User: The target is an SrfA family protein from Bordetella avium.

Target sequence: MSGVKLRSEKIDLYEALGERGQPVYLAASQILSTLKRRRPDLASHFAIPQASADGSLIDWYAPEAGPVVPWSAATQNERTAATARLDEVRQQIQDLRASLEEGSTSLFAQLLPWITQHPDNSHIYLVNGKPVITFWGFVSAGASRDHTPLNSLSAAPSSPAAPSAPGSPPEI

Starting minibinder sequence: SDWLSFLIASELAEDEVERLGPGLLDDGTKRRILRELRRAIRPLSGEEQQEMVEKFIDQLEAARRAAQ

Backbone model:
């Protein structure tokens, strides 16, 4: 069952990541449904987006009900445990991609590298003590692609977290 | 409609037919129902596509349970 709204923010503060000229958030229902069927334990770490009717705003919902602690209110022990868990989630998403591509081409597998990207750690919430990512598949507008892996692993709230492709050619 | 959402939804349905179909569906039937599903979901929004594919999978799961 879905939980509470974790945040709501204007999409133009971010750059959306995607494949073949389409951002992943437009296919989020399918991505999350597929992930949940294969790895429900991993899917529980991804917030559920709901874009506004005019597309200018995205609401992000917890994937389950329960107590919510924003990253800024988390203790250092909670942040350390959440960082470690998210590192595991990222590794297991990478492993899932590799497994899916061993036998055949998989569009779902091609999208997996983008869903673990997110802006800085202020986009992480603890729901029932478990880290949940909002604005997955996005980077902060103007952020360098070089910053995202390091910012995701090491930063307490201050830096743009996810790669951006400003000046990159259109993907199609 | 969004072609990325459509392709992911189609891939999920295809995977589940392959997972649930042995002993329940022959190859011709698999192809026909997937073709019909893709046609039905193509004009829908991504949310509607997800809902229809999940309903389809639930029906396959129920049919497999009934055959056991």
């Amino acid at each position: 069952m879905s939980g509470v709204k974790l945040r709501s923010e204007k999409i133009d503060l971010y750059e959306a990541l995607g494949e073949r000229g389409q951002p992943v958030y437009l296919a989020a229902s399918q991505i999350l449904s597929t992930l949940k069927r294969r790895r429900p334990d991993l899917a529980s770490h991804f917030a559920i987006p709901q874009a506004s009717a005019d597309g200018s705003l995205i609401d992000w919902y917890a994937p389950e009900a329960g107590p919510v602690v924003p990253w800024s209110a988390a203790t250092q022990n909670e942040r350390t445990a959440a960082t470690a868990r998210l590192d595991e989630v990222r590794q297991q998403i990478q492993d899932l991609r590799a497994s899916l591509e061993e036998g055949s081409t998989s569009l779902f597998a091609q999208l997996l590298p983008w869903i673990t990207q997110h802006p800085d750690n202020s986009h992480i919430y603890l729901v029932n003590g478990k880290p949940v990512i909002t604005f997955w598949g996005f980077v902060s507008a103007g952020a360098s692609r070089d910053h995202t892996p390091l910012n995701s692993l090491s930063a307490a709230p201050s830096s743009p977290a996810a790669p951006s492709a400003p000046g990159s050619p259109p993907e199609i | 409609s969004d072609w990325l959402s459509f392709l992911i939804a189609s891939e999920l349905a295809e995977d589940e037919v392959e997972r649930l179909g042995p002993g329940l569906l022959d190859d011709g039937t698999k192809r026909r129902i997937l073709r019909e599903l893709r046609r039905a979901i193509r004009p829908l929004s991504g949310e509607e596509q997800q809902e229809m594919v999940e309903k389809f999978i639930d029906q396959l799961e129920a049919a497999r349970r009934a055959a056991q």

Advisor: All structures and binding effects discussed here are predicted, not measured.

User: What does the binder substitution Leu4→Val do?

Advisor: Leu4, in helix 1, has no assignable contacts, because the starting design cannot be placed reliably on the target. The candidate is inferior by the score. Its placement is also uncertain, so contacts cannot explain the difference.

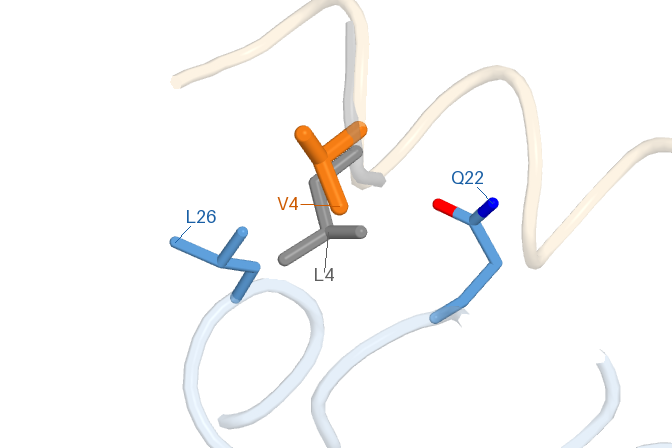
Leu4→Val near target Gln22 and Leu26, with the old side chain gray, the new one orange and target residues blue. These views use one predicted model apiece and draw its polar contacts as dashes; the text follows the consensus of the predictions, so the two can differ.

User: What about Ile8→Leu with Lys55→Ala?

Advisor: These sit in helices 1 and 3, again without assignable contacts. The pair is expected to enhance affinity greatly, and this candidate becomes the current lead. Leu8 nestles against target Gln30, Ile31, Leu107, Phe108 and Leu111, while Ala55 makes no consistent contact. Leucine plausibly fits this largely hydrophobic patch better than β-branched isoleucine, though neither substitution is tested alone.

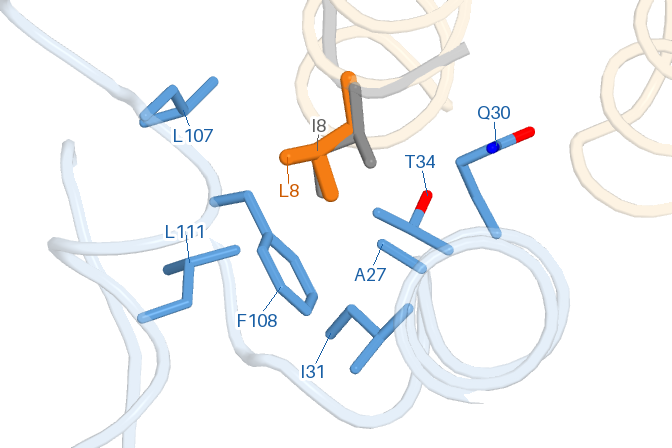
Ile8→Leu among target Gln30, Ile31, Leu107, Phe108 and Leu111.

User: And Glu11→Ala?

Advisor: Glu11, in helix 1, rests against target Ser106 and Leu107 and hydrogen-bonds to the backbone of Leu107 and Phe108. The predicted effect is strongly negative. No reliable binding mode remains, probably because a methyl group cannot replace the carboxylate's hydrogen bonds.

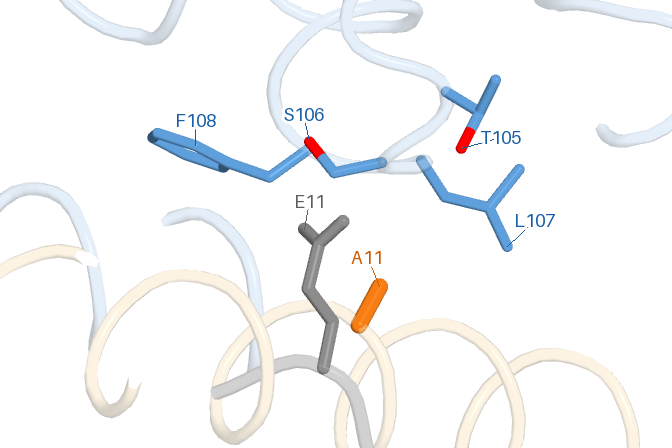
Glu11→Ala beside target Ser106, Leu107 and Phe108.

User: How does Ala9→Gly fare?

Advisor: Ala9, in helix 1, touches target Gln30. This candidate is far inferior by the score. Its placement becomes uncertain; glycine removes the contacting methyl group and may loosen the helix.

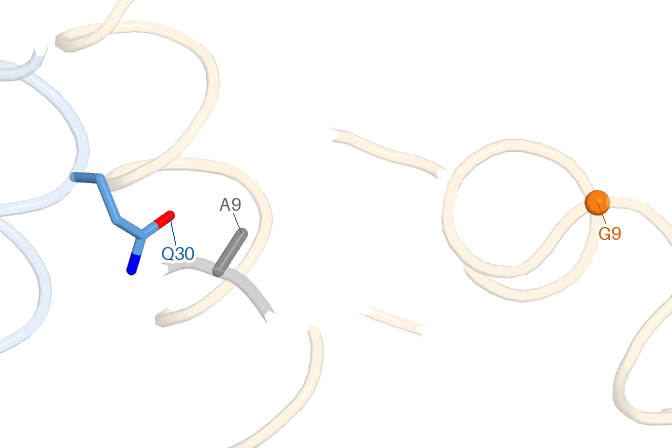
Ala9→Gly beside target Gln30.

User: What happens with Glu54→Phe?

Advisor: Glu54, in helix 3, forms a hydrogen bond with target Ser33 and a salt bridge with Arg37. The substitution is expected to reduce affinity sharply. The binder shifts, laying the ring against target Ser33, Thr34 and Arg37. Nonpolar bulk seems a poor exchange for hydrogen bonding and charge pairing here.

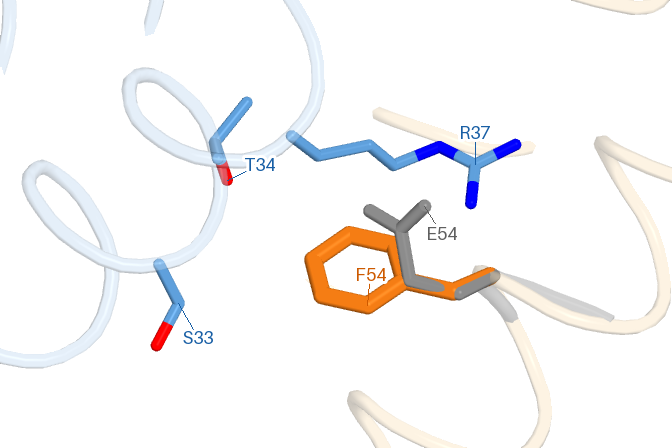
Glu54→Phe near target Ser33, Thr34 and Arg37.

User: And Ser5→Ala?

Advisor: Ser5, in helix 1, lies against target Ala27. The predicted effect is negative. Alanine keeps that contact, and the backbone of binder Gly46 gains a hydrogen bond to target Gln30, but binder Asp58 loses its salt bridge to target Arg37. The cost may therefore be indirect.

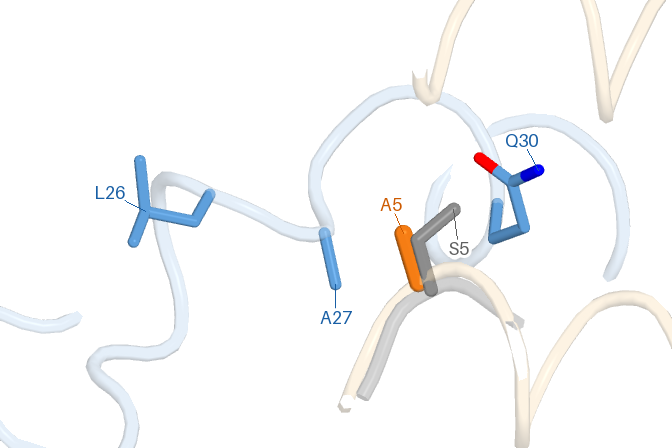
Ser5→Ala near target Leu26, Ala27 and Gln30.

User: What does Glu11→Gln do?

Advisor: Glu11 hydrogen-bonds to the target backbone at Leu107 and Phe108. By the score, the candidate is far inferior. Glutamine finds no lasting contact, and the salt bridge from binder Asp15 to target Arg38 disappears. Since the two side chains are similar in size, the negative charge probably matters, suiting backbone NH groups at the start of a target helix.

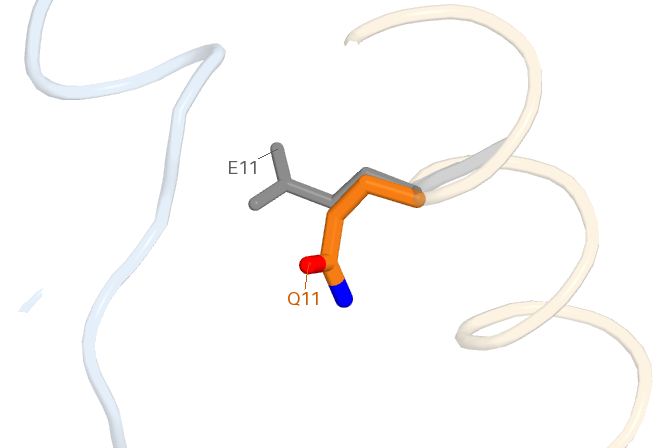
Glu11→Gln, with no target residue near enough to be drawn.

User: How about Leu12→Phe?

Advisor: Leu12, in helix 1, leans on target Arg37. The predicted effect is large and negative. The binder no longer has a well-defined position, perhaps because the rigid ring is too bulky here.

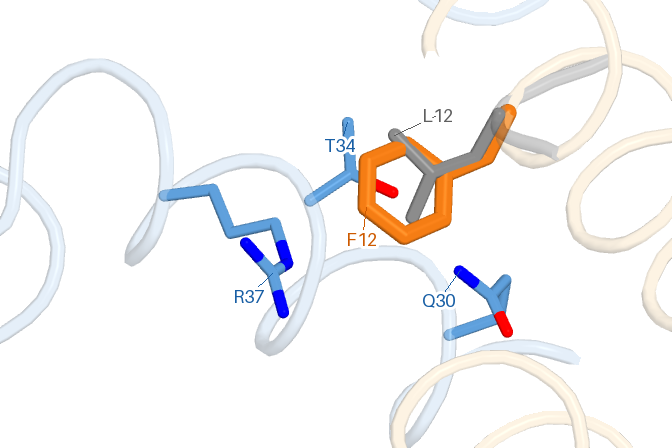
Leu12→Phe near target Gln30, Thr34 and Arg37.

User: And Leu12→Val?

Advisor: This replaces the same leucine against target Arg37. The candidate is superior by the score and becomes the current lead. Val12 meets target Thr34, and the binder shifts, bringing its Leu4 against target Glu19 and Arg20. The smaller side chain may allow better seating, even though binder Asp15 loses its salt bridge and binder Glu54 its hydrogen bond.

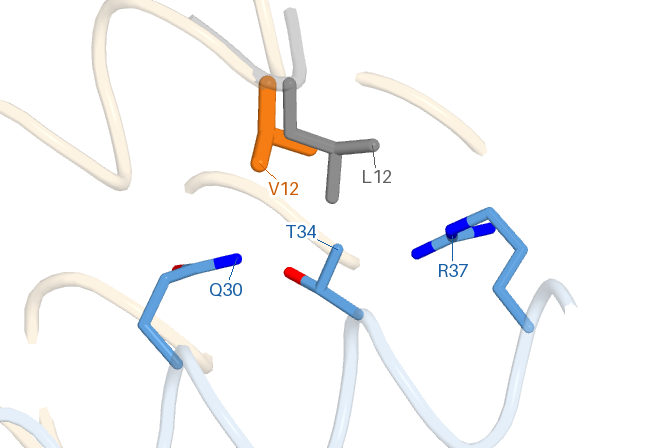
Leu12→Val near target Gln30, Thr34 and Arg37.

User: What comes of Asp15→Thr?

Advisor: Asp15, in helix 1, now has no regular partner on the target. The predicted effect is neutral, so the current lead stays. The binder moves, but threonine only grazes target Arg38, suggesting that this position contributes little.

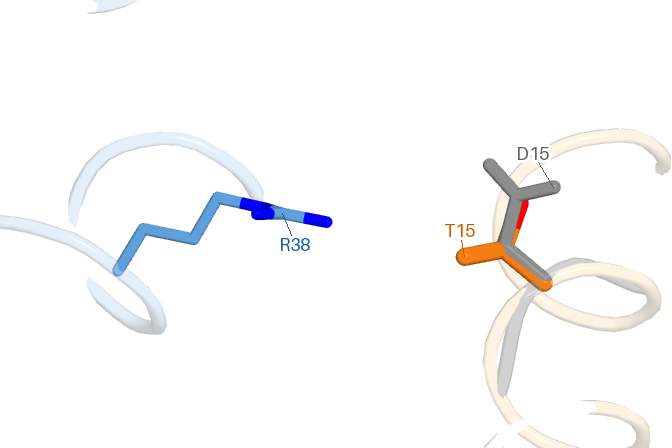
Asp15→Thr beside target Arg38.

User: What about Leu7→Thr?

Advisor: Leu7, in helix 1, just brushes target Arg20 and Leu107. The substitution is expected to reduce affinity substantially. Threonine rests on target Leu107, but the binder shifts, separating its Leu4 from target Glu19 and Arg20 and its Ala9 from target Gln30. Threonine's lower helix propensity may unsettle these neighbors.

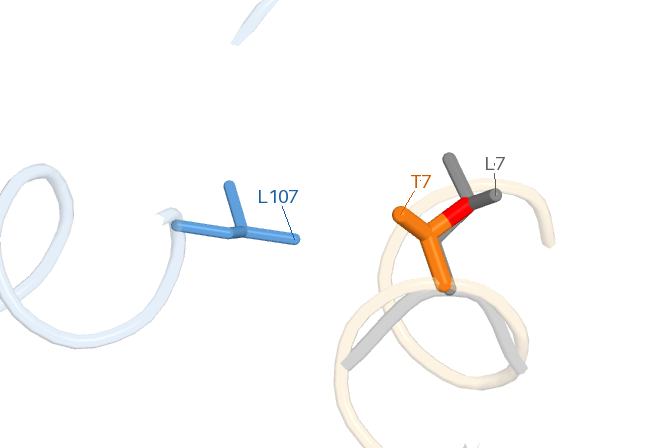
Leu7→Thr beside target Leu107.

User: And Trp3→Gly with Ser5→Tyr?

Advisor: Trp3, in helix 1, contacts target Arg20 and Gln22, with a backbone hydrogen bond to the latter; binder Ser5 touches target Ala27. The pair is far inferior by the score. Gly3 scarcely reaches target Gln22, while Tyr5 covers target Leu26, Ala27 and Gln30 and hydrogen-bonds to Ser29. Binder Ser1 and Leu4 also lose contacts. Either glycine's flexibility or tyrosine's bulk could be responsible.

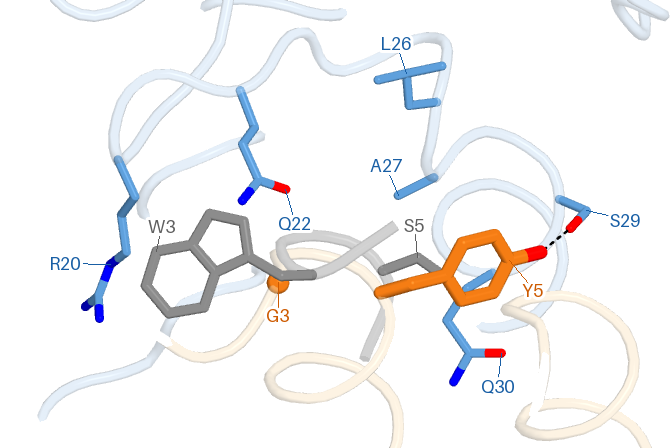
Trp3→Gly and Ser5→Tyr near target Arg20, Gln22, Ala27, Ser29 and Gln30.

User: How do Leu8→Phe and Ala9→Leu fare together?

Advisor: Leu8 sits against target Gln30, Ile31, Leu107 and Phe108, and binder Ala9 against Gln30. Their predicted effect is strongly negative. Phe8 keeps those partners and adds target Ala27, but Leu9 has no stable contact. The shifted binder loses hydrogen bonds to target Gln22 and brings its Arg19 near the likewise positive target Arg38. Added bulk may displace the helix, though neither substitution can be singled out.

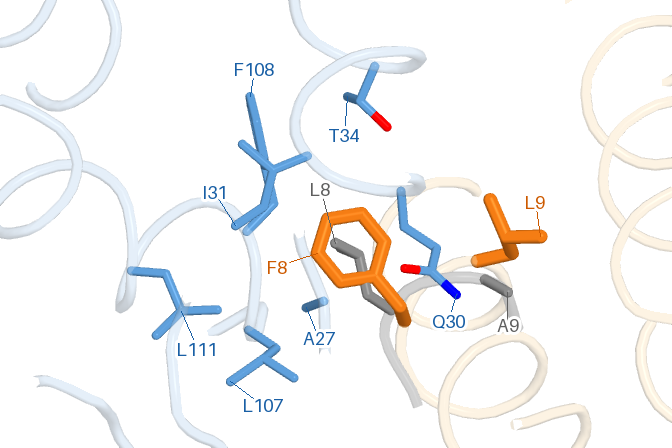
Leu8→Phe and Ala9→Leu among target Ala27, Gln30, Ile31, Leu107 and Phe108.

User: What does Ser5→Tyr do alone?

Advisor: Ser5 contacts target Ala27. Tyrosine is expected to reduce affinity greatly. No dependable binding mode emerges, which suggests that a large ring is poorly accommodated even with binder Trp3 intact.

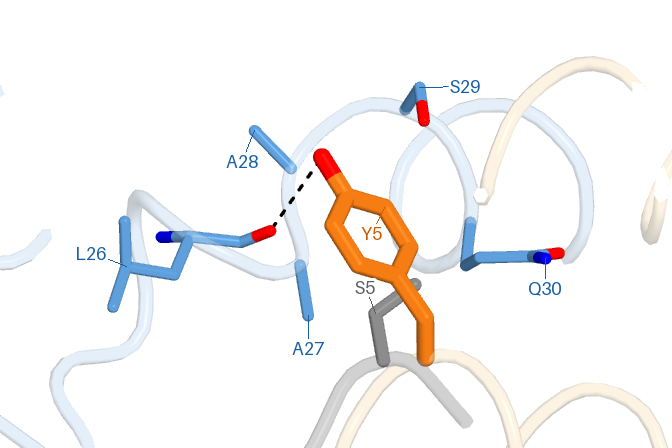
Ser5→Tyr near target Leu26, Ala27, Ser29 and Gln30.

User: And Ala9→Met?

Advisor: Ala9 touches target Gln30. The predicted effect is positive, making this candidate the current lead. Methionine keeps that contact as the binder repositions. Binder Ser5 moves onto Gln30, and binder Gly46 and Gln50 gain hydrogen bonds to target Gln30 and Ser29, respectively, while binder Trp3 loses its packing. A flexible, unbranched side chain may support the helix while letting helix 3 engage.

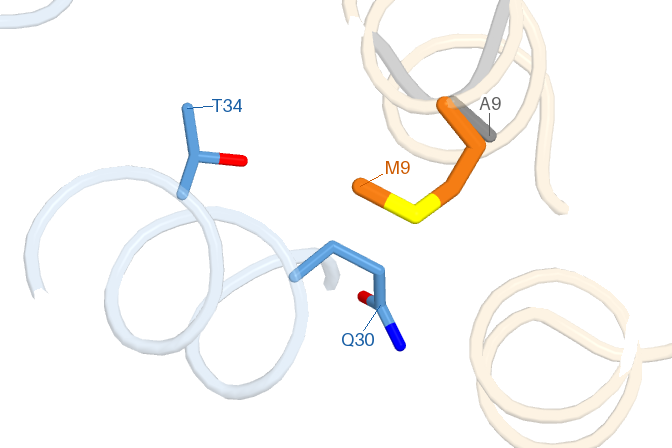
Ala9→Met near target Gln30 and Thr34.

User: What happens with Glu11→Met?

Advisor: Glu11 now hydrogen-bonds to target Ser106 as well as the Leu107 and Phe108 backbone. The candidate is far inferior by the score. Methionine touches target Ser106 and Phe108 without those bonds, so nonpolar contact apparently cannot replace them.

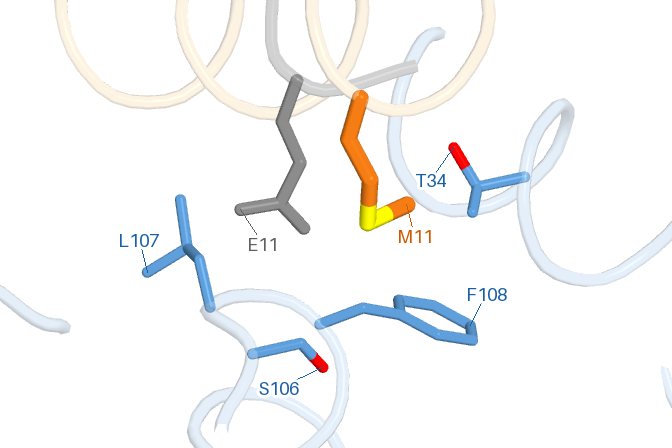
Glu11→Met near target Ser106, Leu107 and Phe108.

User: How about Glu11→Tyr with Glu47→Asp?

Advisor: Glu11 holds those same hydrogen bonds, while Glu47, in helix 3, skims target Gln30. The pair is expected to reduce affinity sharply. Tyr11 lies against target Thr105 and Leu107, and Asp47 hydrogen-bonds to target Gln30. Losing Glu11 is the likelier cause, given its other replacements, but this candidate does not separate the two.

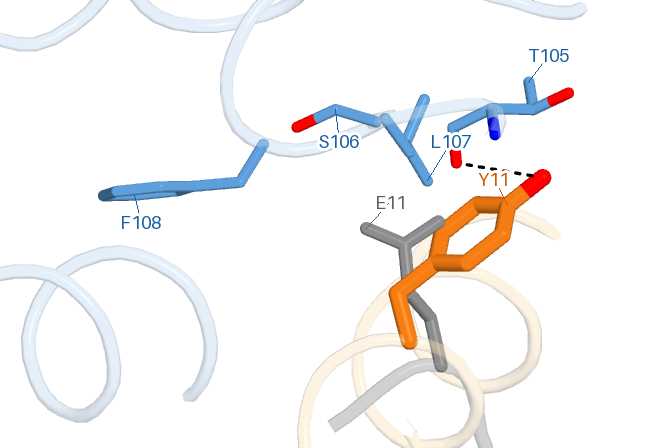
Glu11→Tyr near target Thr105, Ser106, Leu107 and Phe108.

User: And Leu4→Gly with Arg42→His?

Advisor: Leu4 contacts target Glu19, Arg20, Gln22, Ala27, Leu107 and Leu111; binder Arg42, in helix 2, has no persistent partner. The predicted effect is strongly negative. Gly4 only grazes target Gln22 and Leu107, His42 stays unengaged, and the displaced binder loses its hydrogen bonds to Gln22. Stripping away leucine's packing probably dominates, although the histidine's share is untested.

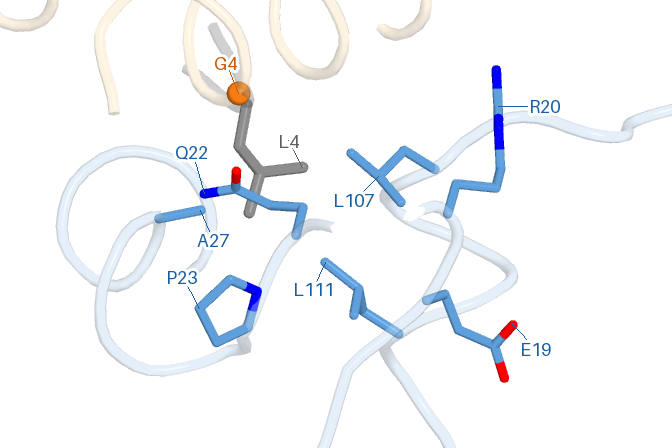
Leu4→Gly among target Glu19, Arg20, Gln22, Ala27, Leu107 and Leu111.

User: What does Leu37→Met do?

Advisor: Leu37, in helix 2, makes no sustained target contact. The candidate is about equal by the score, so the current lead stays. The binder shifts, but methionine is also unengaged, consistent with a position outside the interface.

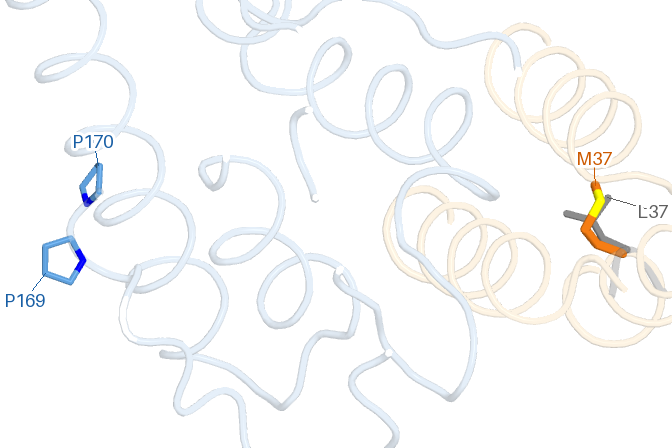
Leu37→Met with target Pro169 and Pro170.

User: Which design is best overall, and what does this target want from a binder?

Advisor: The best carries Ile8→Leu, Ala9→Met, Leu12→Val and Lys55→Ala. It is far superior to the start by the score, with a confidently predicted interface.

Final sequence: SDWLSFLLMSEVAEDEVERLGPGLLDDGTKRRILRELRRAIRPLSGEEQQEMVEAFIDQLEAARRAAQ

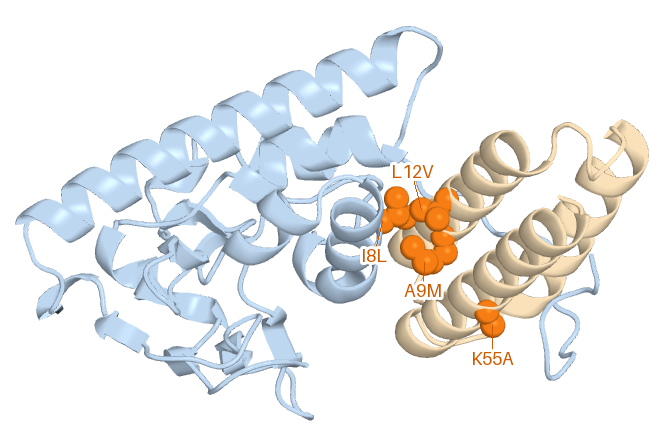
The final complex, with the target pale blue, the binder pale orange and side chains that differ from the start as orange spheres.

The predictions favor an interface carried by binder helix 1, with leucines at positions 4 and 8 covering the target's hydrophobic patch around Ala27, Ile31, Leu107, Phe108 and Leu111. Glutamate is preferred at binder position 11, bonding to target Ser106 and the adjoining backbone. Around these anchors, the favored binder residues are small Ser5, helix-friendly Leu7, flexible Met9 and compact Val12.

Polar contacts complete the modelled interface. The binder's N-terminal backbone bonds to target Gln22, while Gly46, Gln50 and Glu54 in binder helix 3 engage target Ser29, Gln30 and Ser33.

The predictions disfavor removing the carboxylate at binder position 11, putting glycine into helix 1 or threonine at position 7, and placing aromatic rings at positions 5, 12 or 54.